The target is the tRNA adenosine deaminase-associated protein from Corynebacterium.

Target sequence: MSTDSFDNGSSDGGDLTFAVSAIRADGQWHLRELPTRATESLPALIAELRASRAEGPVVGLLCVEDDWSVVLRPVPSGVRILLSDATAALDYDIASEVLDTLDIDAPSEEEADTSDDPWPEGDFDLLEDLGASEQIMSIIFYDDDLYGAEQVLRVADELGFADELADLVGVELEF

Starting minibinder sequence: SDFNKTDEEMKEILEEAYYADLPRKEFLQFAYQLYFKLKKARFKYVGNKNSPEYKRLKRNIKLVMKWRRKFIKEHRRQ

Co-folded model of the target and the binder:
């Protein structure tokens, strides 16, 4: 049981996992940290993102164990998703659910064990109209220096709310 | 840099911790603290990513992440 969620300093509790909803309204981003269930279940995460009934853009940011991440964008026709590391599907149900939604086969265990390179899958242009270009998203998610929270904080920086996200989830910006 | 482990020294540290039969929480806290220290040390060199210090710290971070993921995988449903 990981019960040490109140350690807000340099994130030394052994598990930095969060899901955040960011809603654009009146020229500002409004952030809300989502319940733990949203970090474990894609349907629950999507339901939380839709629960605000916002008329403007909604962006979901998931970080799991400061290792890998997911960017989500609910749209009228469904949800657009970018997963930072397809090999996470071997170990995490929510990552497997993402690949299922994208209709992408998970890597084999052998493929995952022999690759050190980043393995993002999904829609790199899901935030293009909000200011995070496909090119910048590719730079972030193909950068093998970045993991977990660093990935979503760079996305938040491109959208203009990195400081707010860092404060909300209890991390320091390092860029 | 305050943190100057060679690749072999880092491997020995992680390998010893992995086989030490630690409770899951203790291993993950150890690995996370090591990862965080390495990120802080690497940040000092972010202006010179071609430096030997930056490259060594990058390799060390990758090694920590690989052993951490290995541990999680082998202890996930136990």
């Amino acid at each position: 049981m990981s019960t040490d969620s109140f350690d807000n300093g340099s994130s030394d509790g052994g598990d930095l996992t969060f899901a955040v909803s960011a809603i654009r309204a009146d020229g500002q981003w409004h952030l809300r940290e989502l319940p733990t269930r949203a970090t474990e279940s894609l349907p629950a995460l999507i339901a939380e993102l839709r629960a605000s009934r916002a008329e403007g853009p909604v962006v979901g940011l998931l970080c799991v164990e400061d290792d890998w991440s997911v960017v989500l964008r609910p749209v009228p026709s469904g949800v657009r998703i970018l997963l930072s590391d397809a090999t996470a599907a071997l170990d995490y149900d929510i990552a497997s659910e993402v690949l299922d939604t994208l209709d992408i086969d998970a890597p084999s265990e052998e493929e995952a064990d022999t690759s050190d390179d980043p393995w993002p899958e999904g829609d790199f242009d899901l935030l293009e109209d909000l200011g995070a270009s496909e090119q910048i998203m590719s730079i972030i998610f193909y950068d093998d220096d970045l993991y977990g929270a660093e990935q979503v904080l760079r996305v938040a920086d491109e959208l203009g709310f990195a400081d707010e996200l860092a404060d909300l989830v209890g991390v320091e910006l390092e860029f | 840099s305050d943190f100057n482990k060679t690749d072999e020294e880092m491997k020995e540290i992680l390998e010893e911790a992995y086989y030490a039969d630690l409770p899951r929480k203790e291993f993950l806290q150890f690995a996370y603290q090591l990862y965080f220290k390495l990120k802080k040390a690497r940040f000092k060199y972010v202006g010179n990513k071609n430096s030997p210090e930056y490259k060594r710290l990058k390799r060390n971070i990758k090694l920590v992440m690989k052993w951490r993921r290995k541990f999680i995988k082998e202890h996930r449903r136990q």

All structures and binding outcomes here are computed predictions, and none comes from an experiment.

## Trial 1: I61A

The I61A variant's affinity probably sinks below that of the running best, which for now is the starting design. I61, in the binder's helix 3, only grazes the target's Y147, and with alanine there the complex can no longer be modelled with confidence. So light a contact hardly explains the loss, though isoleucine's bulk may also support the binder's own structure. I61 stays.

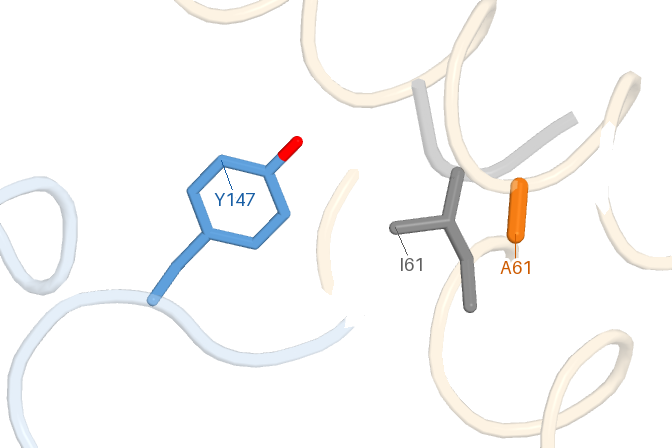
I61A beside the target's Y147, with the old side chain in gray, the new one in orange and target residues in blue. These views use one predicted model apiece and draw its polar contacts as dashes; the text counts only contacts that most of the models share.

## Trial 2: K58D

K58D greatly weakens predicted binding to the target. K58, also in helix 3, forms salt bridges with D144 and D145 in a target loop, while the variant has no reliable placement. Reversing the charge removes that attraction and would put a carboxylate near other carboxylates, so repulsion is a likely contributor. The lysine is retained.

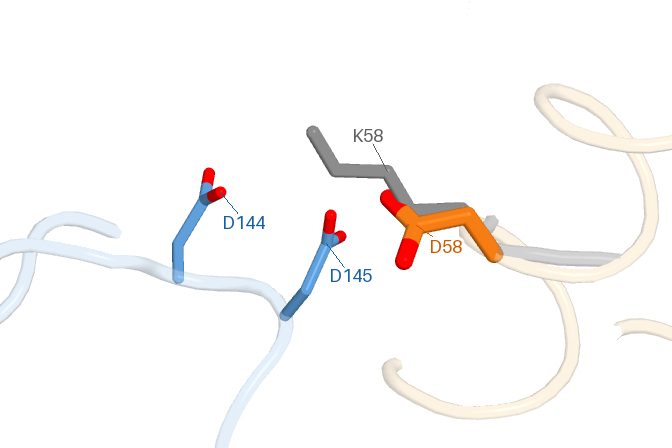
K58D near the target's D144 and D145, with the variant superimposed on the earlier design's pose.

## Trial 3: L28A

Once L28A is made, the modelled interaction with the target is preserved at about the level of the running best. L28, in the binder's helix 2, just brushes the target's G14, and alanine brushes neighbouring G13 instead. Glycines offer little surface to bury, which may be why the larger side chain is dispensable here. With nothing gained, the starting design remains the running best.

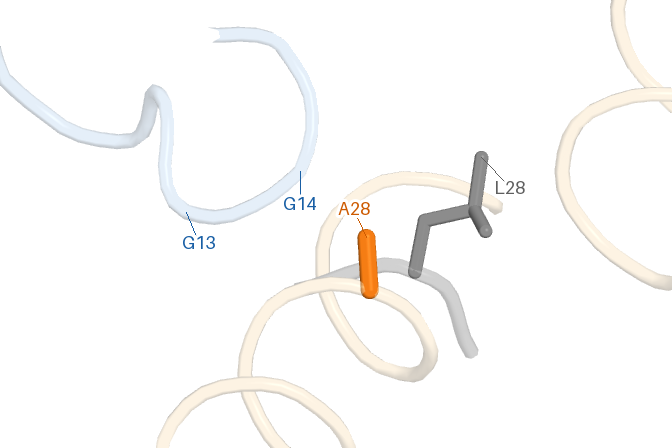
L28A next to the target's G13 and G14.

## Trial 4: R42K

Introduced into this binder, R42K is predicted to be a large improvement for binding. R42, in helix 2, concentrates on the target's D145, lying against it, forming a salt bridge and hydrogen bonding to its backbone. Lysine instead forms salt bridges with both D144 and D145.

The surroundings shift too. The binder's Y35 and K39 gain hydrogen bonds to the D145 backbone, and K39 settles against that residue. Meanwhile the binder's Y54 loses its hydrogen bond to D145, and its K62 and K73 lose salt bridges to the target's D144 and E109, respectively. Since the charge is unchanged, the benefit may come from a smaller cationic tip letting helix 2 fit this acidic loop better. R42K becomes the running best.

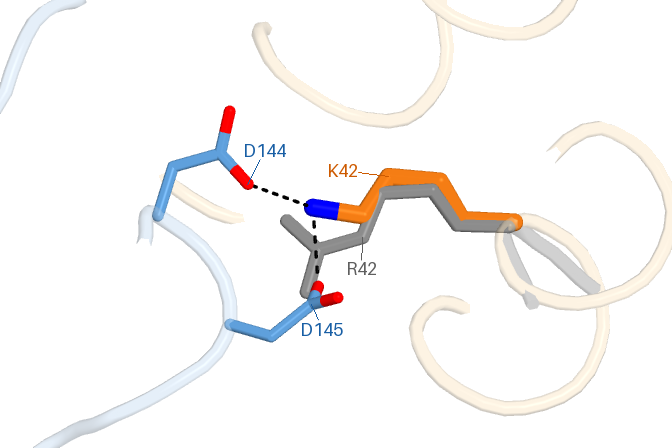
R42K at the target's D144 and D145, with the earlier binder superimposed on the variant's pose.

## Trial 5: I72L

The I72L variant is assessed next, and its computed binding is stronger than that of the running best. Both isoleucine and leucine, late in helix 3, rest against the target's E65. What is new is a salt bridge from R76, in the binder's terminal loop, to that same glutamate. Leucine branches farther from the backbone and generally suits helices better, so it may help position this end of the binder. I72L is carried forward with R42K.

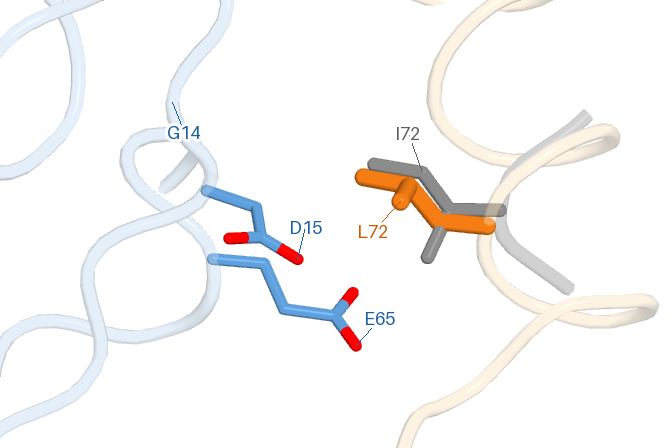
I72L with the target's G14, D15 and E65.

## Trial 6: R69V

The R69V variant's affinity probably falls far below that of the running best. R69, in helix 3, forms salt bridges with the target's D67 and D85, hydrogen bonds to T87, and lies against A88, D91 and Y92. Valine has neither the reach nor the charge to maintain this network, a plausible reason why no dependable complex emerges. R69 stays.

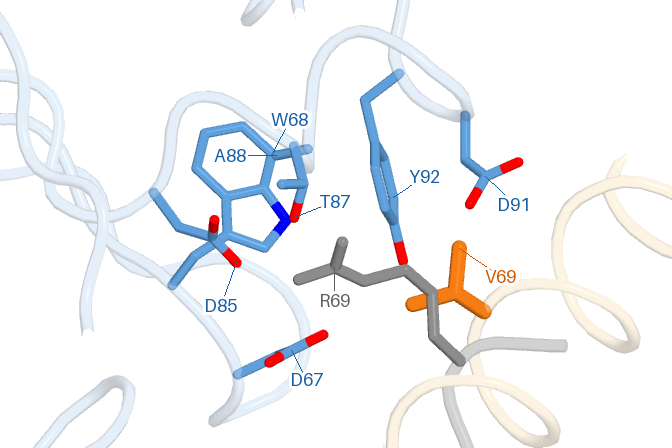
R69V among the target's D67, W68, D85, T87, A88, D91 and Y92.

## Trial 7: K58R

K58R weakens binding to the target in the prediction. In the running best, the binder's K58 nestles against the target's D117 and D144 and forms salt bridges with both. Arginine keeps the bridges but loses the close packing with D117, while the binder's K62 gains contact with the target's D116. Taken with K58D, this suggests that the site needs positive charge and also prefers lysine's slimmer shape. The mutation is dropped.

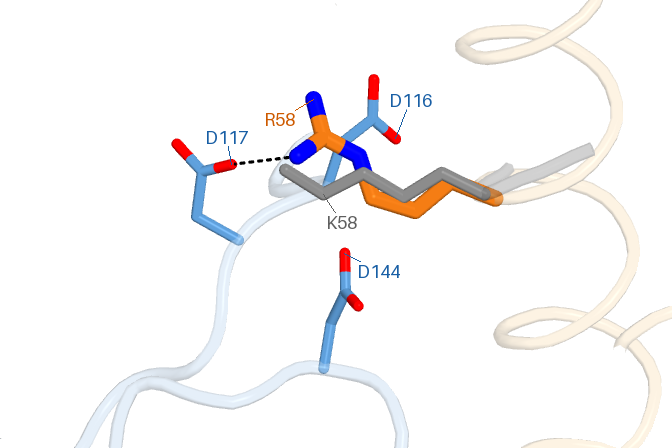
K58R beside the target's D116, D117 and D144.

## Trial 8: M65K

Once M65K is made, the predicted interaction with the target is severely undermined. M65, in helix 3, sits against the target's D67 and Y147, whereas lysine keeps only Y147. Nearby, the binder's K66 loses hydrogen bonds to the backbone of the target's A112 and D113, and its K62 takes up the backbone of A112, D113 and S115.

Adding a cation near an aspartate sounds attractive, but this lysine makes no salt bridge. The position seems better served by an uncharged side chain that can be buried cheaply, and M65 is kept.

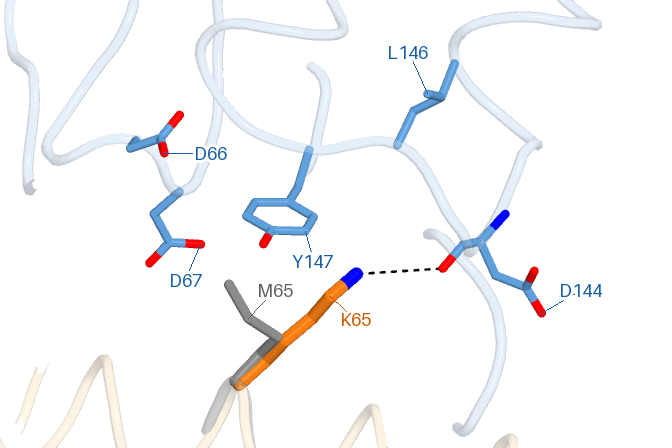
M65K with the target's D66, D67, D144, L146 and Y147.

## Trial 9: R69A

In this binder, R69A is expected to be a major setback for binding. Alanine cannot supply the arginine's salt bridges to the target's D67 and D85 or its hydrogen bond to T87, and the variant's placement is uncertain. Because alanine is very comfortable in helices, the result suggests that the trouble with valine goes beyond helix preference to the missing arginine contacts. The running best is unchanged.

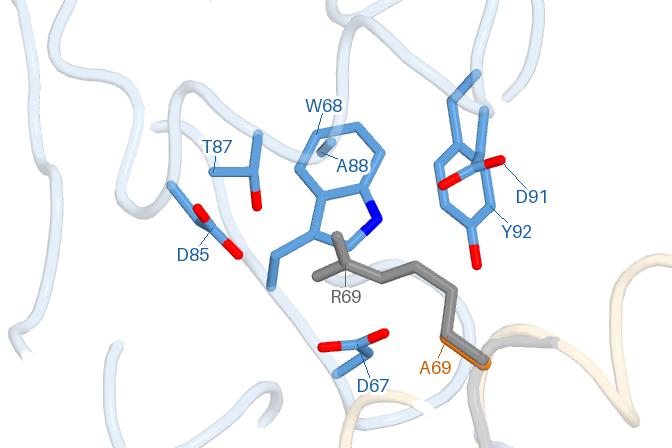
R69A near the target's D67, D85, T87 and neighbouring residues, with the variant superimposed on the earlier design's pose.

## Trial 10: Y35L

For the Y35L variant, modelled binding is stronger than that of the running best. Y35, in helix 2, hydrogen bonds to the backbone of the target's D145 and leans on Y147. Leucine makes no persistent target contact, and the only gain is elsewhere, where the binder's Q29 comes to rest against the target's D12.

These contacts do not readily explain the improvement. Removing the bulky ring might let helix 2 sit more comfortably, but that is conjecture. Y35L joins R42K/I72L in the running best.

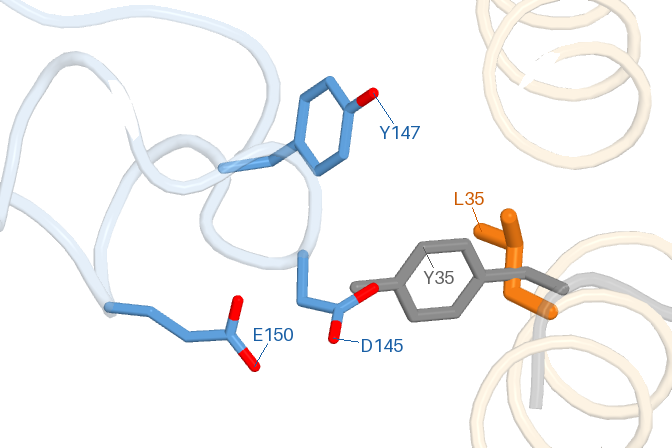
Y35L near the target's D145, Y147 and E150.

## Trial 11: I61V

The I61V variant's affinity probably stays level with the running best. The binder's I61 now lies firmly against the target's Y147, and valine preserves that contact. The binder's Q29 contact with the target's D12 and its K39 salt bridge to the target's E150 disappear at no evident cost. Alongside I61A, tried in the starting design, this suggests that position 61 needs some hydrophobic bulk but can spare one carbon. I61 is retained.

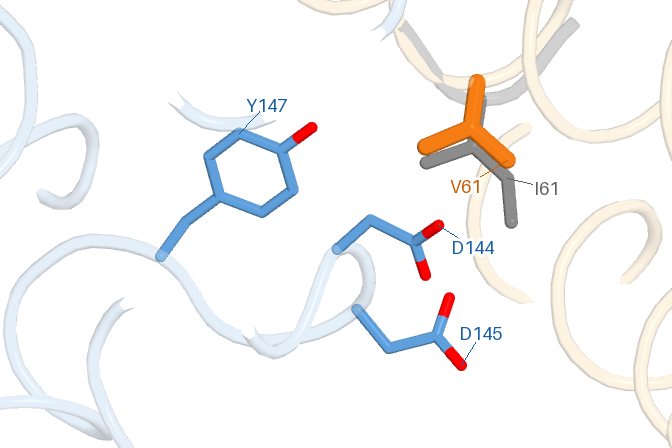
I61V beside the target's D144, D145 and Y147.

## Trial 12: R68Q

R68Q sharply weakens computed binding to the target. R68, in helix 3, hydrogen bonds to the backbone of the target's G14 and E65, linking loops that are far apart in sequence. The glutamine variant yields no trustworthy binding arrangement. Glutamine can donate hydrogen bonds, but it is shorter and neutral, and probably cannot span these backbone groups as arginine does. R68 stays.

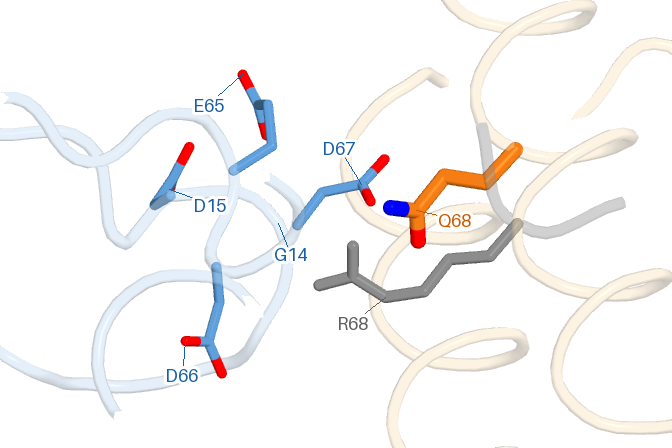
R68Q with the target's G14, D15, E65, D66 and D67.

## Trial 13: R69L

Once R69L is made, the interaction with the target is predicted to be badly undermined. Leucine offers more surface than valine or alanine for the target's A88 and Y92, yet the complex again cannot be placed with confidence. All these replacements lack the charged, hydrogen-bonding tip that engages the target's D67, D85 and T87, so hydrophobic bulk appears to be no substitute. The arginine is kept.

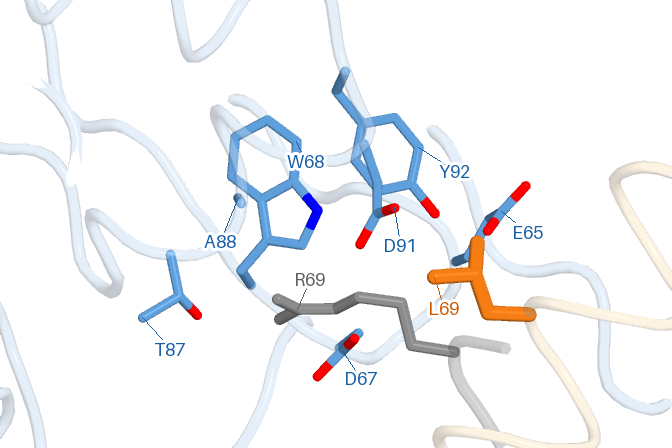
R69L among the target's E65, D67, W68, T87, A88, D91 and Y92.

## Trial 14: Q29R

Introduced into the running best, Q29R is a neutral change for predicted binding. Q29, in helix 2, rests against the target's D12, while arginine only skims D12 and G13. No salt bridge forms despite the acidic surroundings, which may be why the extra charge brings no benefit. The mutation is not carried forward.

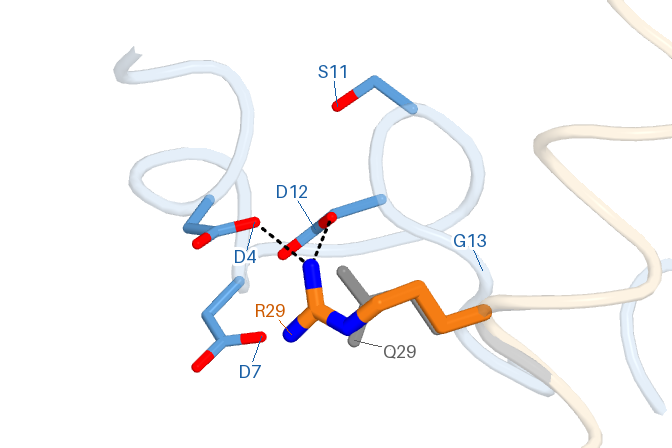
Q29R near the target's D4, D7, S11, D12 and G13.

## Trial 15: R68F

With R68F, expected binding is much weaker than that of the running best. Phenylalanine is large, but its ring cannot replace the arginine's hydrogen bonds to the backbone of the target's G14 and E65, and the variant has no convincing docked position. Together with R68Q, this implies that neither size nor polarity alone is enough. R68 remains.

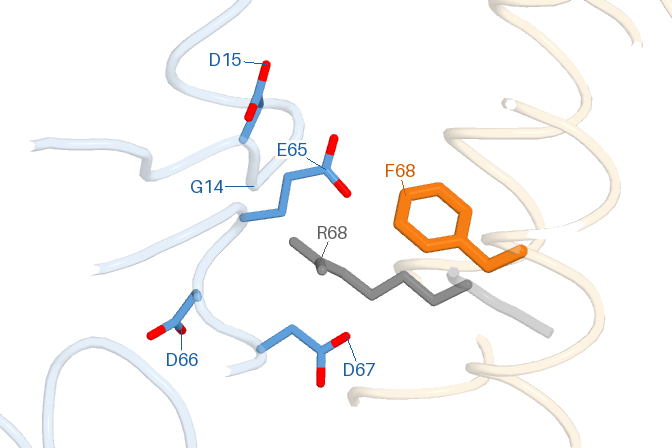
R68F with the target's G14, D15, E65, D66 and D67.

## Trial 16: R59L

The R59L variant's affinity probably drops below that of the running best. At this helix 3 position, arginine and leucine both lie against the target's D116. Elsewhere, the binder's Q29 loses contact with the target's D12, and its I61 with the target's Y147. Even without a salt bridge, arginine's charge may help hold the binder against this acidic loop, though a small shift in seating could also account for the loss. R59 is kept.

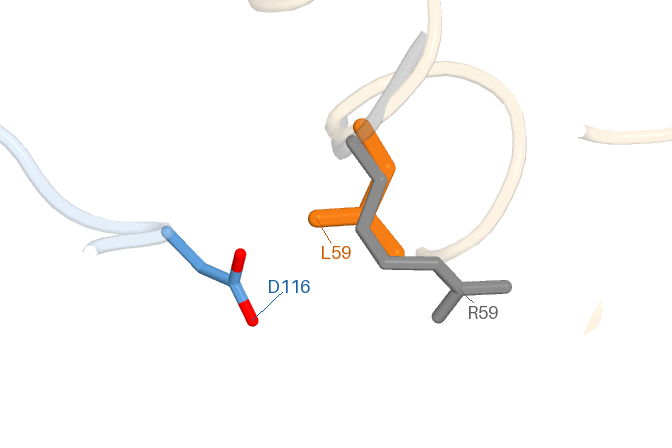
R59L beside the target's D116.

## Trial 17: Q29N

Q29N leaves modelled binding to the target essentially unchanged. The shorter asparagine trades glutamine's packing against the target's D12 for glancing contact with D12 and G13, much as arginine does. Binder position 29 thus appears tolerant, and its D12 contact dispensable. Q29 stays.

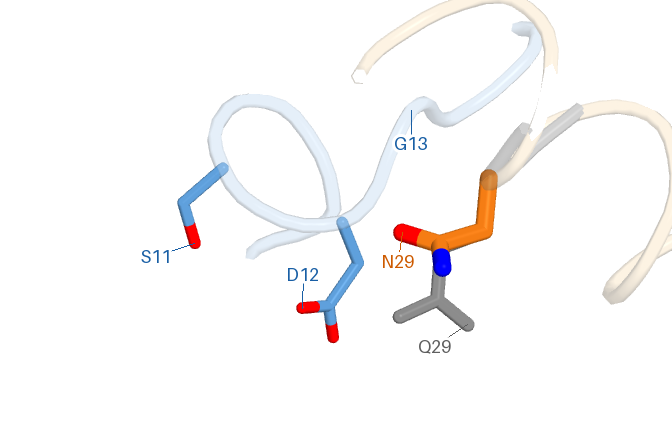
Q29N next to the target's S11, D12 and G13.

## The best design and what the target wants

The best design overall is Y35L/R42K/I72L, which is predicted to bind far better than the starting design and has a confidently modelled interface.

Final sequence: SDFNKTDEEMKEILEEAYYADLPRKEFLQFAYQLLFKLKKAKFKYVGNKNSPEYKRLKRNIKLVMKWRRKFLKEHRRQ

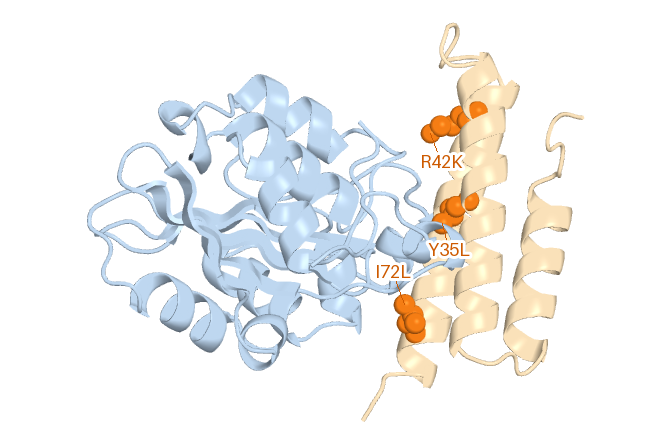
The whole final complex, with the target in pale blue, the binder in pale orange and the side chains that differ from the start as orange spheres.

The predictions favor a binder that meets this acidic, loop-rich surface with precisely placed positive side chains. In helix 3, they favor arginine at 69 for the target's D67, D85 and T87, and arginine at 68 for the backbone of the target's G14 and E65. Around the target's D117, D144 and D145, lysine is preferred to arginine at binder positions 42 and 58, while arginine does better than leucine at 59. The binder's K39, K66, K73 and R76 add further polar contacts, although their importance is untested.

Between the charges, the predictions favor uncharged packing: methionine at 65 and isoleucine or valine at 61 against the target's Y147, and leucine at 72 against its E65. Leucine also beats tyrosine at 35, without a steady contact of its own. Binder positions 28 and 29 tolerate the changes tried.

The predictions argue against replacing R68 or R69 with neutral residues, putting an acid at 58, shrinking 61 to alanine, or placing lysine at 65. Extra positive charge is not automatically useful against this target, and seems to pay only where the side chain's length and shape suit the site.